Our target was the polymerase beta nucleotidyltransferase domain-containing protein from Gallibacterium.

Here is its sequence: MCKLDIQPQHFEIVKQILRTYLPDYEVRAFGSRVKQTATTFSDLDLAVMSEKALSLRQLCEVEQAFSDSDLPWKVDVVDWATTTPAFQAIIMQKSIVIQQKPA

And here is the starting nanobody, numbered sequentially along the chain: EVQLVESGGGVVQPGRSLRLSCAASGFILKFVRMHWVRQAPGKGLEWIGNIDFFRETDYNPSLKSLVTISRDDSTNTLYLQMNSLRAEDTAIYYCARERKYFIGGGVIYILAYWGKGTLVTVSS

Predicted complex (target, then binder):
Amino acid sequence: MCKLDIQPQHFEIVKQILRTYLPDYEVRAFGSRVKQTATTFSDLDLAVMSEKALSLRQLCEVEQAFSDSDLPWKVDVVDWATTTPAFQAIIMQKSIVIQQKPA
Amino acid sequence: EVQLVESGGGVVQPGRSLRLSCAASGFILKFVRMHWVRQAPGKGLEWIGNIDFFRETDYNPSLKSLVTISRDDSTNTLYLQMNSLRAEDTAIYYCARERKYFIGGGVIYILAYWGKGTLVTVSS
Repeated sequence: MCKLDIQPQHFEIVKQILRTYLPDYEVRAFGSRVKQTATTFSDLDLAVMSEKALSLRQLCEVEQAFSDSDLPWKVDVVDWATTTPAFQAIIMQKSIVIQQKPA
Repeated sequence: EVQLVESGGGVVQPGRSLRLSCAASGFILKFVRMHWVRQAPGKGLEWIGNIDFFRETDYNPSLKSLVTISRDDSTNTLYLQMNSLRAEDTAIYYCARERKYFIGGGVIYILAYWGKGTLVTVSS
């Protein structure tokens, strides 16, 4: 079973920020905290599974919320619609869904 | 734009209670660890306490029995309840939020963004 390498209390903060600022999107975690290679202060890498590029305001607001939060590591937010096919393949190799798109 | 506006200060008699408010705009308050700090006339800054996302509080041990910090998420407002006020509680009271900085393999937290403060005068 795939497991995200973050403490439960930090995961709750992440989920609440995502629900507040990006409620309409599936979000996947990838990178070291999914690959089990993270250190204590490794970034959390998130991909927002957008079909069209996110607005600048929306992206800036969610990034600012993570920056202002009590999380002890940086959260990197990647806008899927603006990434290259090569990077998309890297994300999909090992990622887990942490927020589902609403019905 | 981030703003913090303290209110509820004024002149109050010793032994009374007072609740201060800190209205926040430009960010969602609950996601940020928030602090109360005071400065008595001619003195340095004295940390009162903080509150986190989970509403868990931590207080200056010397003030712990006299103060309570709380938050109303629906109005984006932070509160400081002070009881049994004394003359030495006369001060300008500030709310402040943390900002974190990533440095190499770690993180530091400083108090950034302060309100302008509200003056509490405890006087008979």

Nothing was measured; every structure and every effect on binding was a model's prediction.

The outcome of the binder mutations I28→A, R33→D and F54→Q was a large predicted loss of binding. In the starting design, our baseline, I28 had rested on target Y21, R33 had formed a salt bridge with target D70, and F54 had covered target Q9, E12 and I13. The variant could not be placed reliably. Giving up hydrophobic surface and putting an acid beside target D70 may both have hurt.

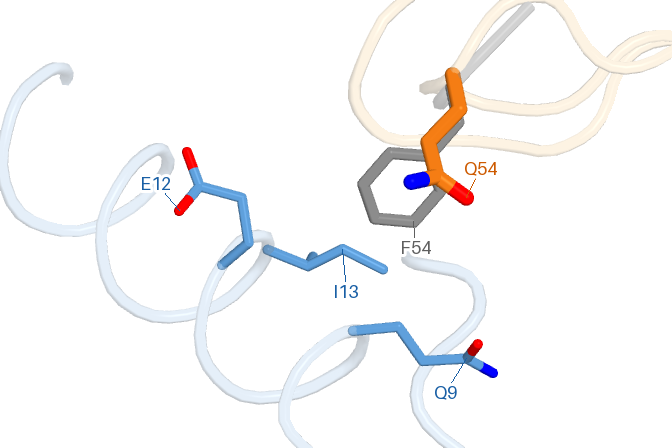
F54→Q, overlaid on the baseline pose near target Q9, E12 and I13, with the old side chain gray, the new one orange and target residues blue. Only one of the repeated predictions is pictured each time, with dashes for its possible hydrogen bonds; some don't hold up in repeat predictions, and the text doesn't count them.

The variant with F54→I and K100→H was one to drop, predicted to bind far worse. Binder K100 had hydrogen-bonded to the backbone of target F66, S69 and L71 while lying against S67. No dependable pose emerged, but histidine, shorter and mostly neutral, probably could not replace lysine's charged tip. Removing the ring at binder position 54 may have added to the cost.

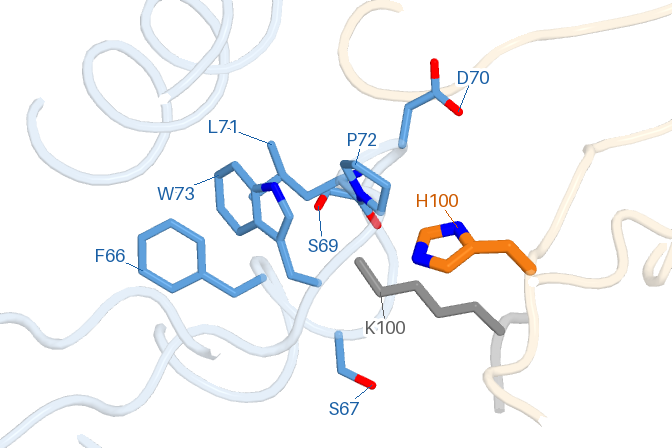
K100→H beside target F66, S67, S69 and L71.

Predicted affinity after I28→L, G106→R and V107→P stood above that of the baseline, so all three were carried forward. In the binder's CDR3, R106 lay against target F41, which glycine had only grazed, and P107 kept valine's contacts with target F41 and P72. Binder L28 merely brushed target T20 and Y21, but binder F31 picked up Y21, and binder F102 reached target P72. Fuller coverage around target F41 and P72 was a plausible source of the gain.

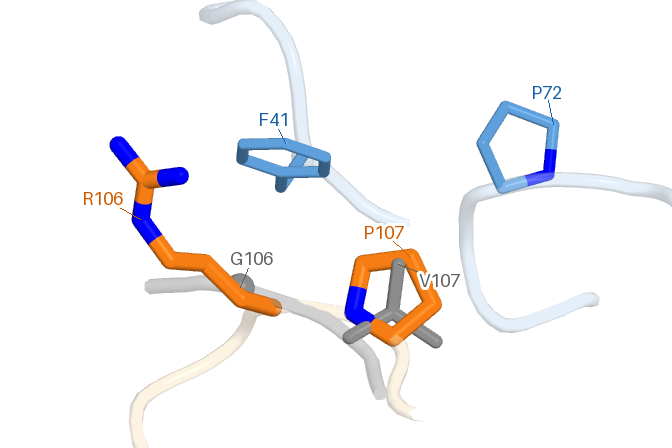
V107→P and G106→R beside target F41 and P72.

K30→L, R33→K and R106→Y were evaluated together, and the call on predicted binding was unfavorable, so the baseline stayed. Binder position 30 still skimmed target Q16, and Y106 still met target F41. The clearest change was at target D70, where R33 had packed and formed a salt bridge but lysine hardly made contact. That suggested positive charge alone could not replace arginine, though the mutation was not isolated.

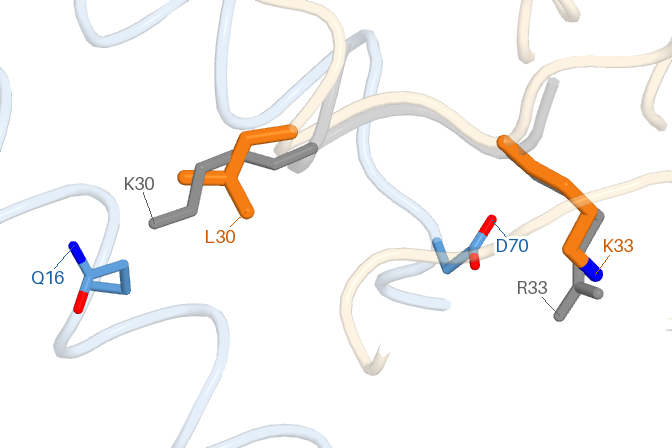
R33→K and K30→L with target D70 and Q16.

With V32→I and Y109→F in place, the baseline was outperformed in predicted binding, and this variant replaced it. Binder I32 reached target S69 as well as D68, and F109 settled on target D70, where tyrosine had only skirted the loop. Binder F31 left target T20 and Y21, gaining S69 and a backbone-to-backbone hydrogen bond with D70, while binder L28 took up Y21. Binder R33 lost its salt bridge, so a closer fit along this loop apparently outweighed that charge pair.

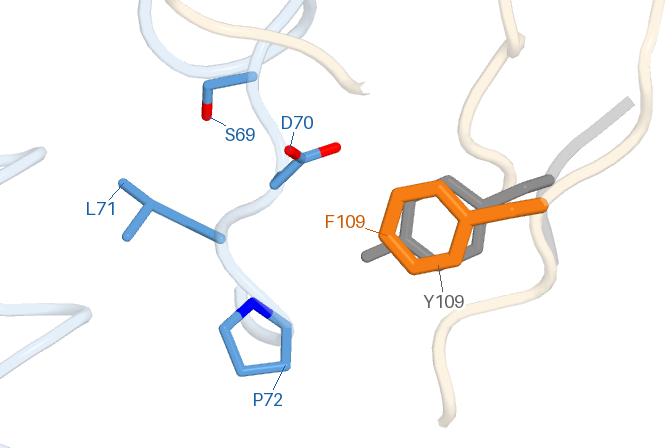
Y109→F beside target S69, D70, L71 and P72.

The outcome of F31→W, R97→K and R106→Y was a steep fall in predicted binding. Binder F31 had sat against target Q16, I17 and S69, R97 had made a salt bridge with target D68, and R106 had covered target F41. Tryptophan may have been too bulky, or lysine a poorer partner for the acid, but with no trustworthy pose these remained guesses.

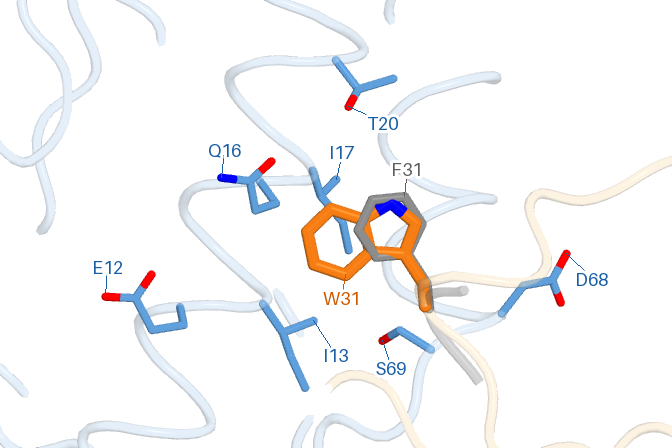
F31→W, overlaid on the baseline pose near target Q16, I17, T20 and S69.

The variant with F31→N and P107→D was a discard, expected to bind much more weakly. Its position on the target was uncertain. Both mutations put polar groups where nonpolar ones had packed, F31 against target I17 and P107 against target F41 and P72. Burying an amide or a charge there would probably have been costly.

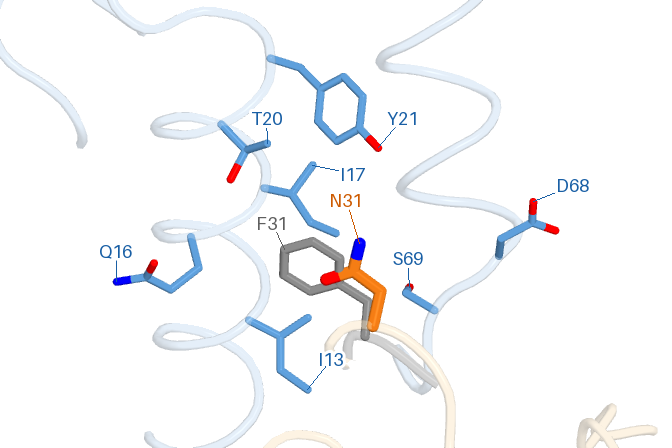
F31→N, overlaid on the baseline pose near target Q16, I17 and S69.

Computed affinity after D52→N alone stood below that of the baseline, so the aspartate stayed. Either side chain only grazed target D70. Elsewhere, binder R33 regained its salt bridge with target D70 but lost its backbone hydrogen bond to it, binder F31 and I32 came off target S69, and binder F54 gained target I13. The cost seemed indirect, perhaps a loosening of CDR1 from the target loop.

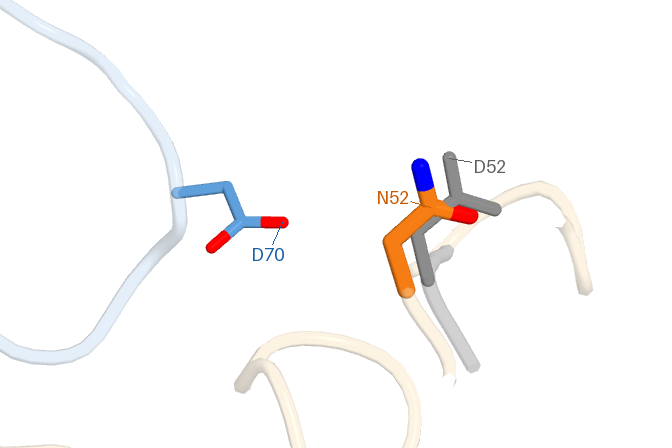
D52→N near target D70.

I32→L, F54→I and F102→Y were assessed together, and the prediction for binding was strongly unfavorable. Binder I32 had fitted against target D68 and S69, F54 against target Q9 and E12, and F102 against target W73 and K74. The mutations looked conservative, yet no convincing complex formed. Altered branching, a missing ring or an added hydroxyl could each have spoiled the fit.

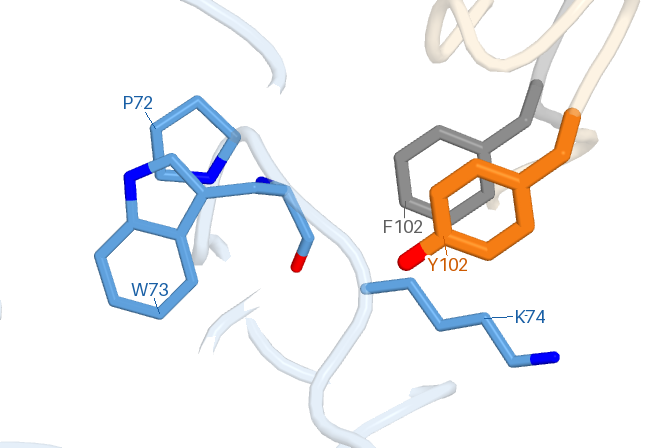
F102→Y beside target P72, W73 and K74.

Had I32→R, F102→Y and R106→F gone ahead, the baseline would have remained by far the better predicted binder. The old residues had contacted target D68 and S69, W73 and K74, and F41, respectively, and the new ones could not be placed with confidence. Arginine might seem a natural partner for target D68, but any attraction failed to rescue this combination.

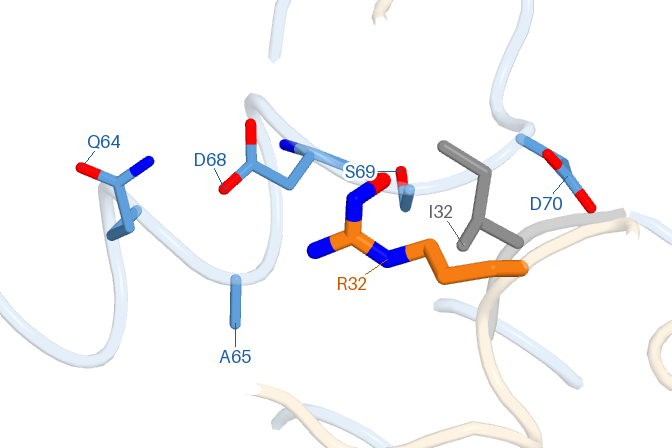
I32→R near target D68, S69 and D70.

The outcome of L28→Y, I32→Y and E98→D was a large loss in modelled binding. Binder Y28 covered target T20 as well as Y21, and D98 brushed target D68, but Y32 lost target S69. Binder F31 traded S69 for target T20, and both it and binder R33 lost their backbone hydrogen bonds with target D70. The R33 salt bridge returned, while binder D52 came close to the like charge of D70. The larger rings may have pushed CDR1 out of register.

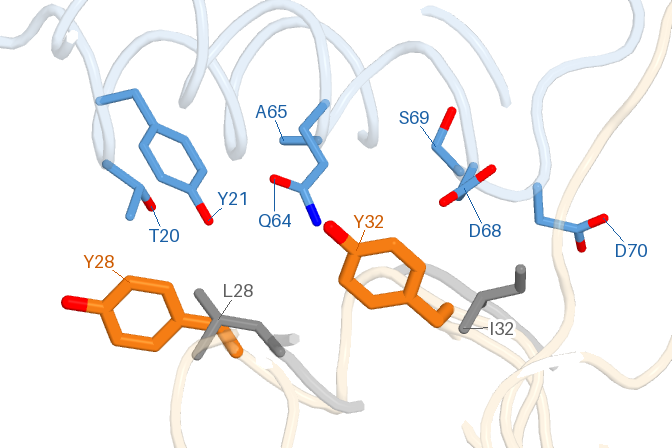
I32→Y and L28→Y with target T20, Y21, D68 and S69.

The L29→I variant was a keeper, predicted to bind better, and became the baseline. Neither side chain made steady contact with the target, so the contacts did not explain the gain. Isoleucine may have helped shape CDR1 from within.

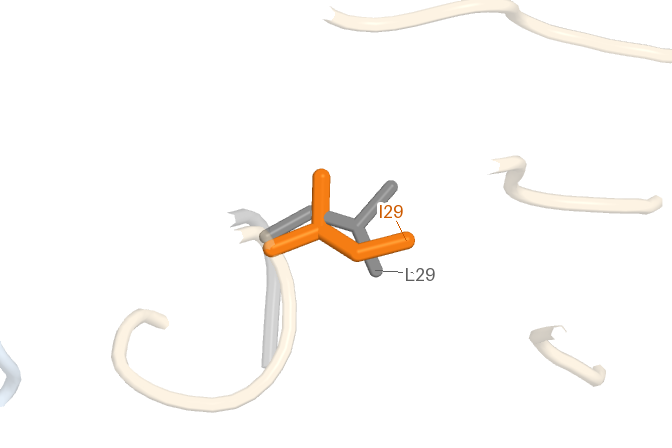
L29→I, with no target residue close enough to be drawn.

Predicted affinity after K100→L and F102→Q stood far below that of the baseline, and no reliable pose was found. Leucine's side chain could not donate lysine's hydrogen bonds to the target backbone, and glutamine lacked the ring that had lain on target P72, W73 and K74. Either loss might have been enough.

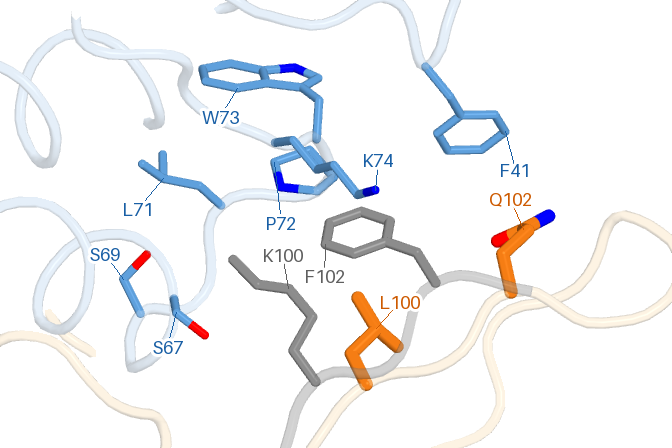
K100→L and F102→Q, overlaid on the baseline pose near target S69, L71, P72, W73 and K74.

K30→I, E56→D and E98→N were evaluated together, and the call on predicted binding was favorable, making this the baseline. None of the new side chains touched the target steadily, but binder F27 now leaned on target D68 and binder I32 on target D70. Binder E98 had held a negative charge close to D70, so relief of that repulsion was a reasonable explanation, although the other two mutations could have contributed.

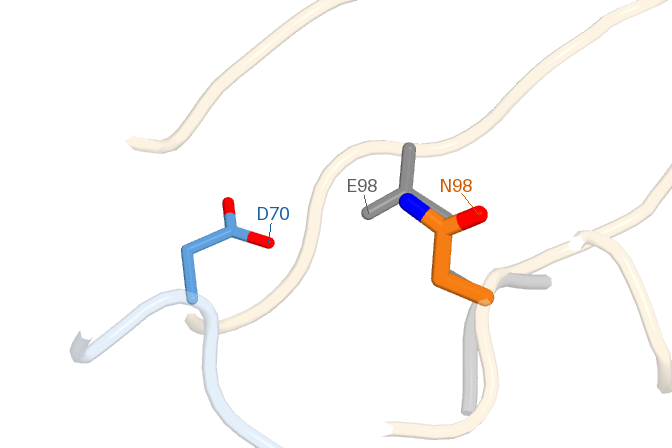
E98→N near target D70.

Had F54→Y, K100→F and F102→D been adopted, the baseline would have been much the stronger predicted binder. The variant had no well-defined pose. It gave up the lysine that bonded to the backbone of target F66, S69 and L71, and put an acid where a ring had met target P72, W73 and K74. Both probably hurt, while the effect of a hydroxyl near target Q9 and E12 could not be separated.

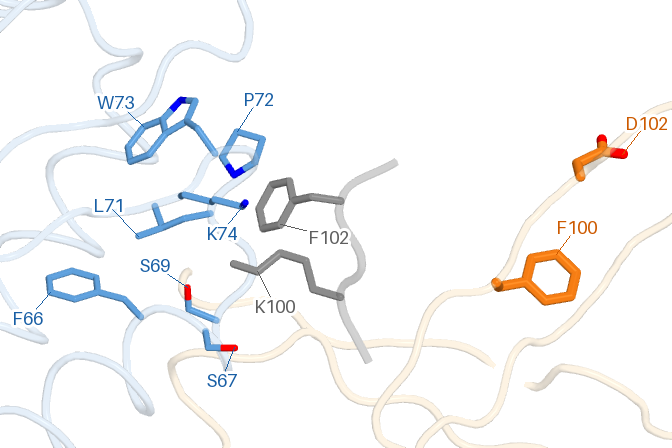
K100→F and F102→D, overlaid on the baseline pose near target F66, S69, L71, W73 and K74.

The outcome of D52→N, D56→N and N98→T was a loss in predicted binding, and the baseline held. None of these binder positions had made steady target contact, and afterward only N52 grazed target D70. Binder R33 gained packing and a salt bridge there, but binder F27 lost target D68, L28 lost target Y21, and F31 exchanged target S69 for T20. This echoed D52→N alone, again suggesting an indirect disturbance of CDR1.

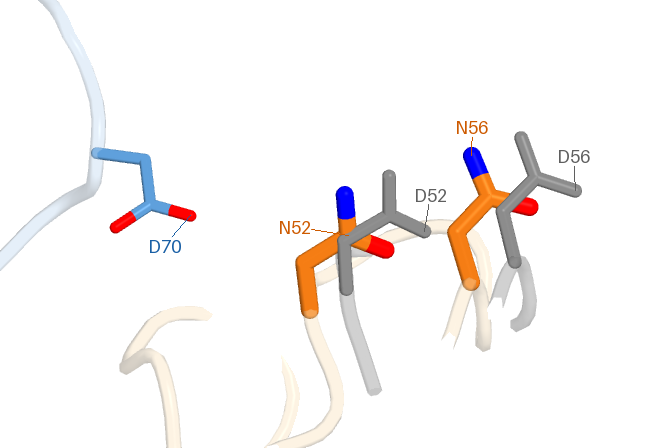
D52→N and D56→N with target D70.

The best design carried I28→L, L29→I, K30→I, V32→I, E56→D, E98→N, G106→R, V107→P and Y109→F. It was predicted to bind far better than the starting nanobody, with a confidently modelled interface.

Here is its sequence: EVQLVESGGGVVQPGRSLRLSCAASGFLIIFIRMHWVRQAPGKGLEWIGNIDFFRDTDYNPSLKSLVTISRDDSTNTLYLQMNSLRAEDTAIYYCARNRKYFIGGRPIFILAYWGKGTLVTVSS

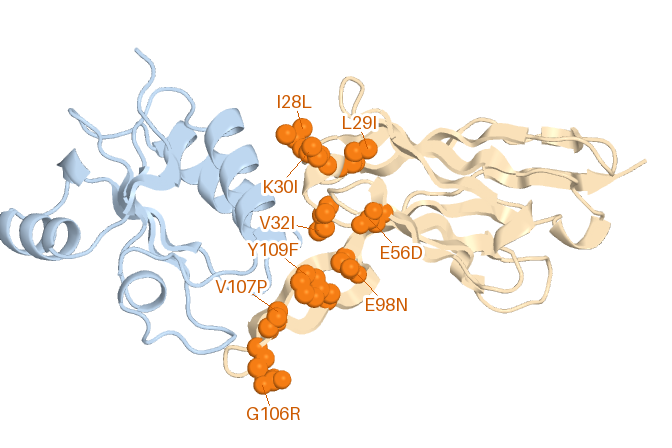
The whole final complex, with the target pale blue, the binder pale orange and side chains that differ from the start as orange spheres.

So what did this target want? The predictions favored a close fit along its D68, S69 and D70 loop, with backbone hydrogen bonds from binder F31 and R33, packing from binder F27, I32 and F109, and a salt bridge from binder R97. They favored lysine at binder position 100, bonding to the target backbone. Around that center, the best design set phenylalanines 31, 53 and 54 against the target helix spanning Q9 to I17, L28 on target Y21, F102 on target P72, W73 and K74, and R106 and P107 on target F41.

The predictions disfavored variants that replaced those phenylalanines or K100, put leucine, arginine or tyrosine at binder position 32, or introduced acids at positions 33, 102 or 107, though all of these came in combinations. The two isolated mutations favored isoleucine at binder position 29 and aspartate at 52, despite little or no target contact. And a salt bridge was not worth a looser loop, since every variant that restored the one between binder R33 and target D70 lost other CDR1 contacts and was predicted to bind worse.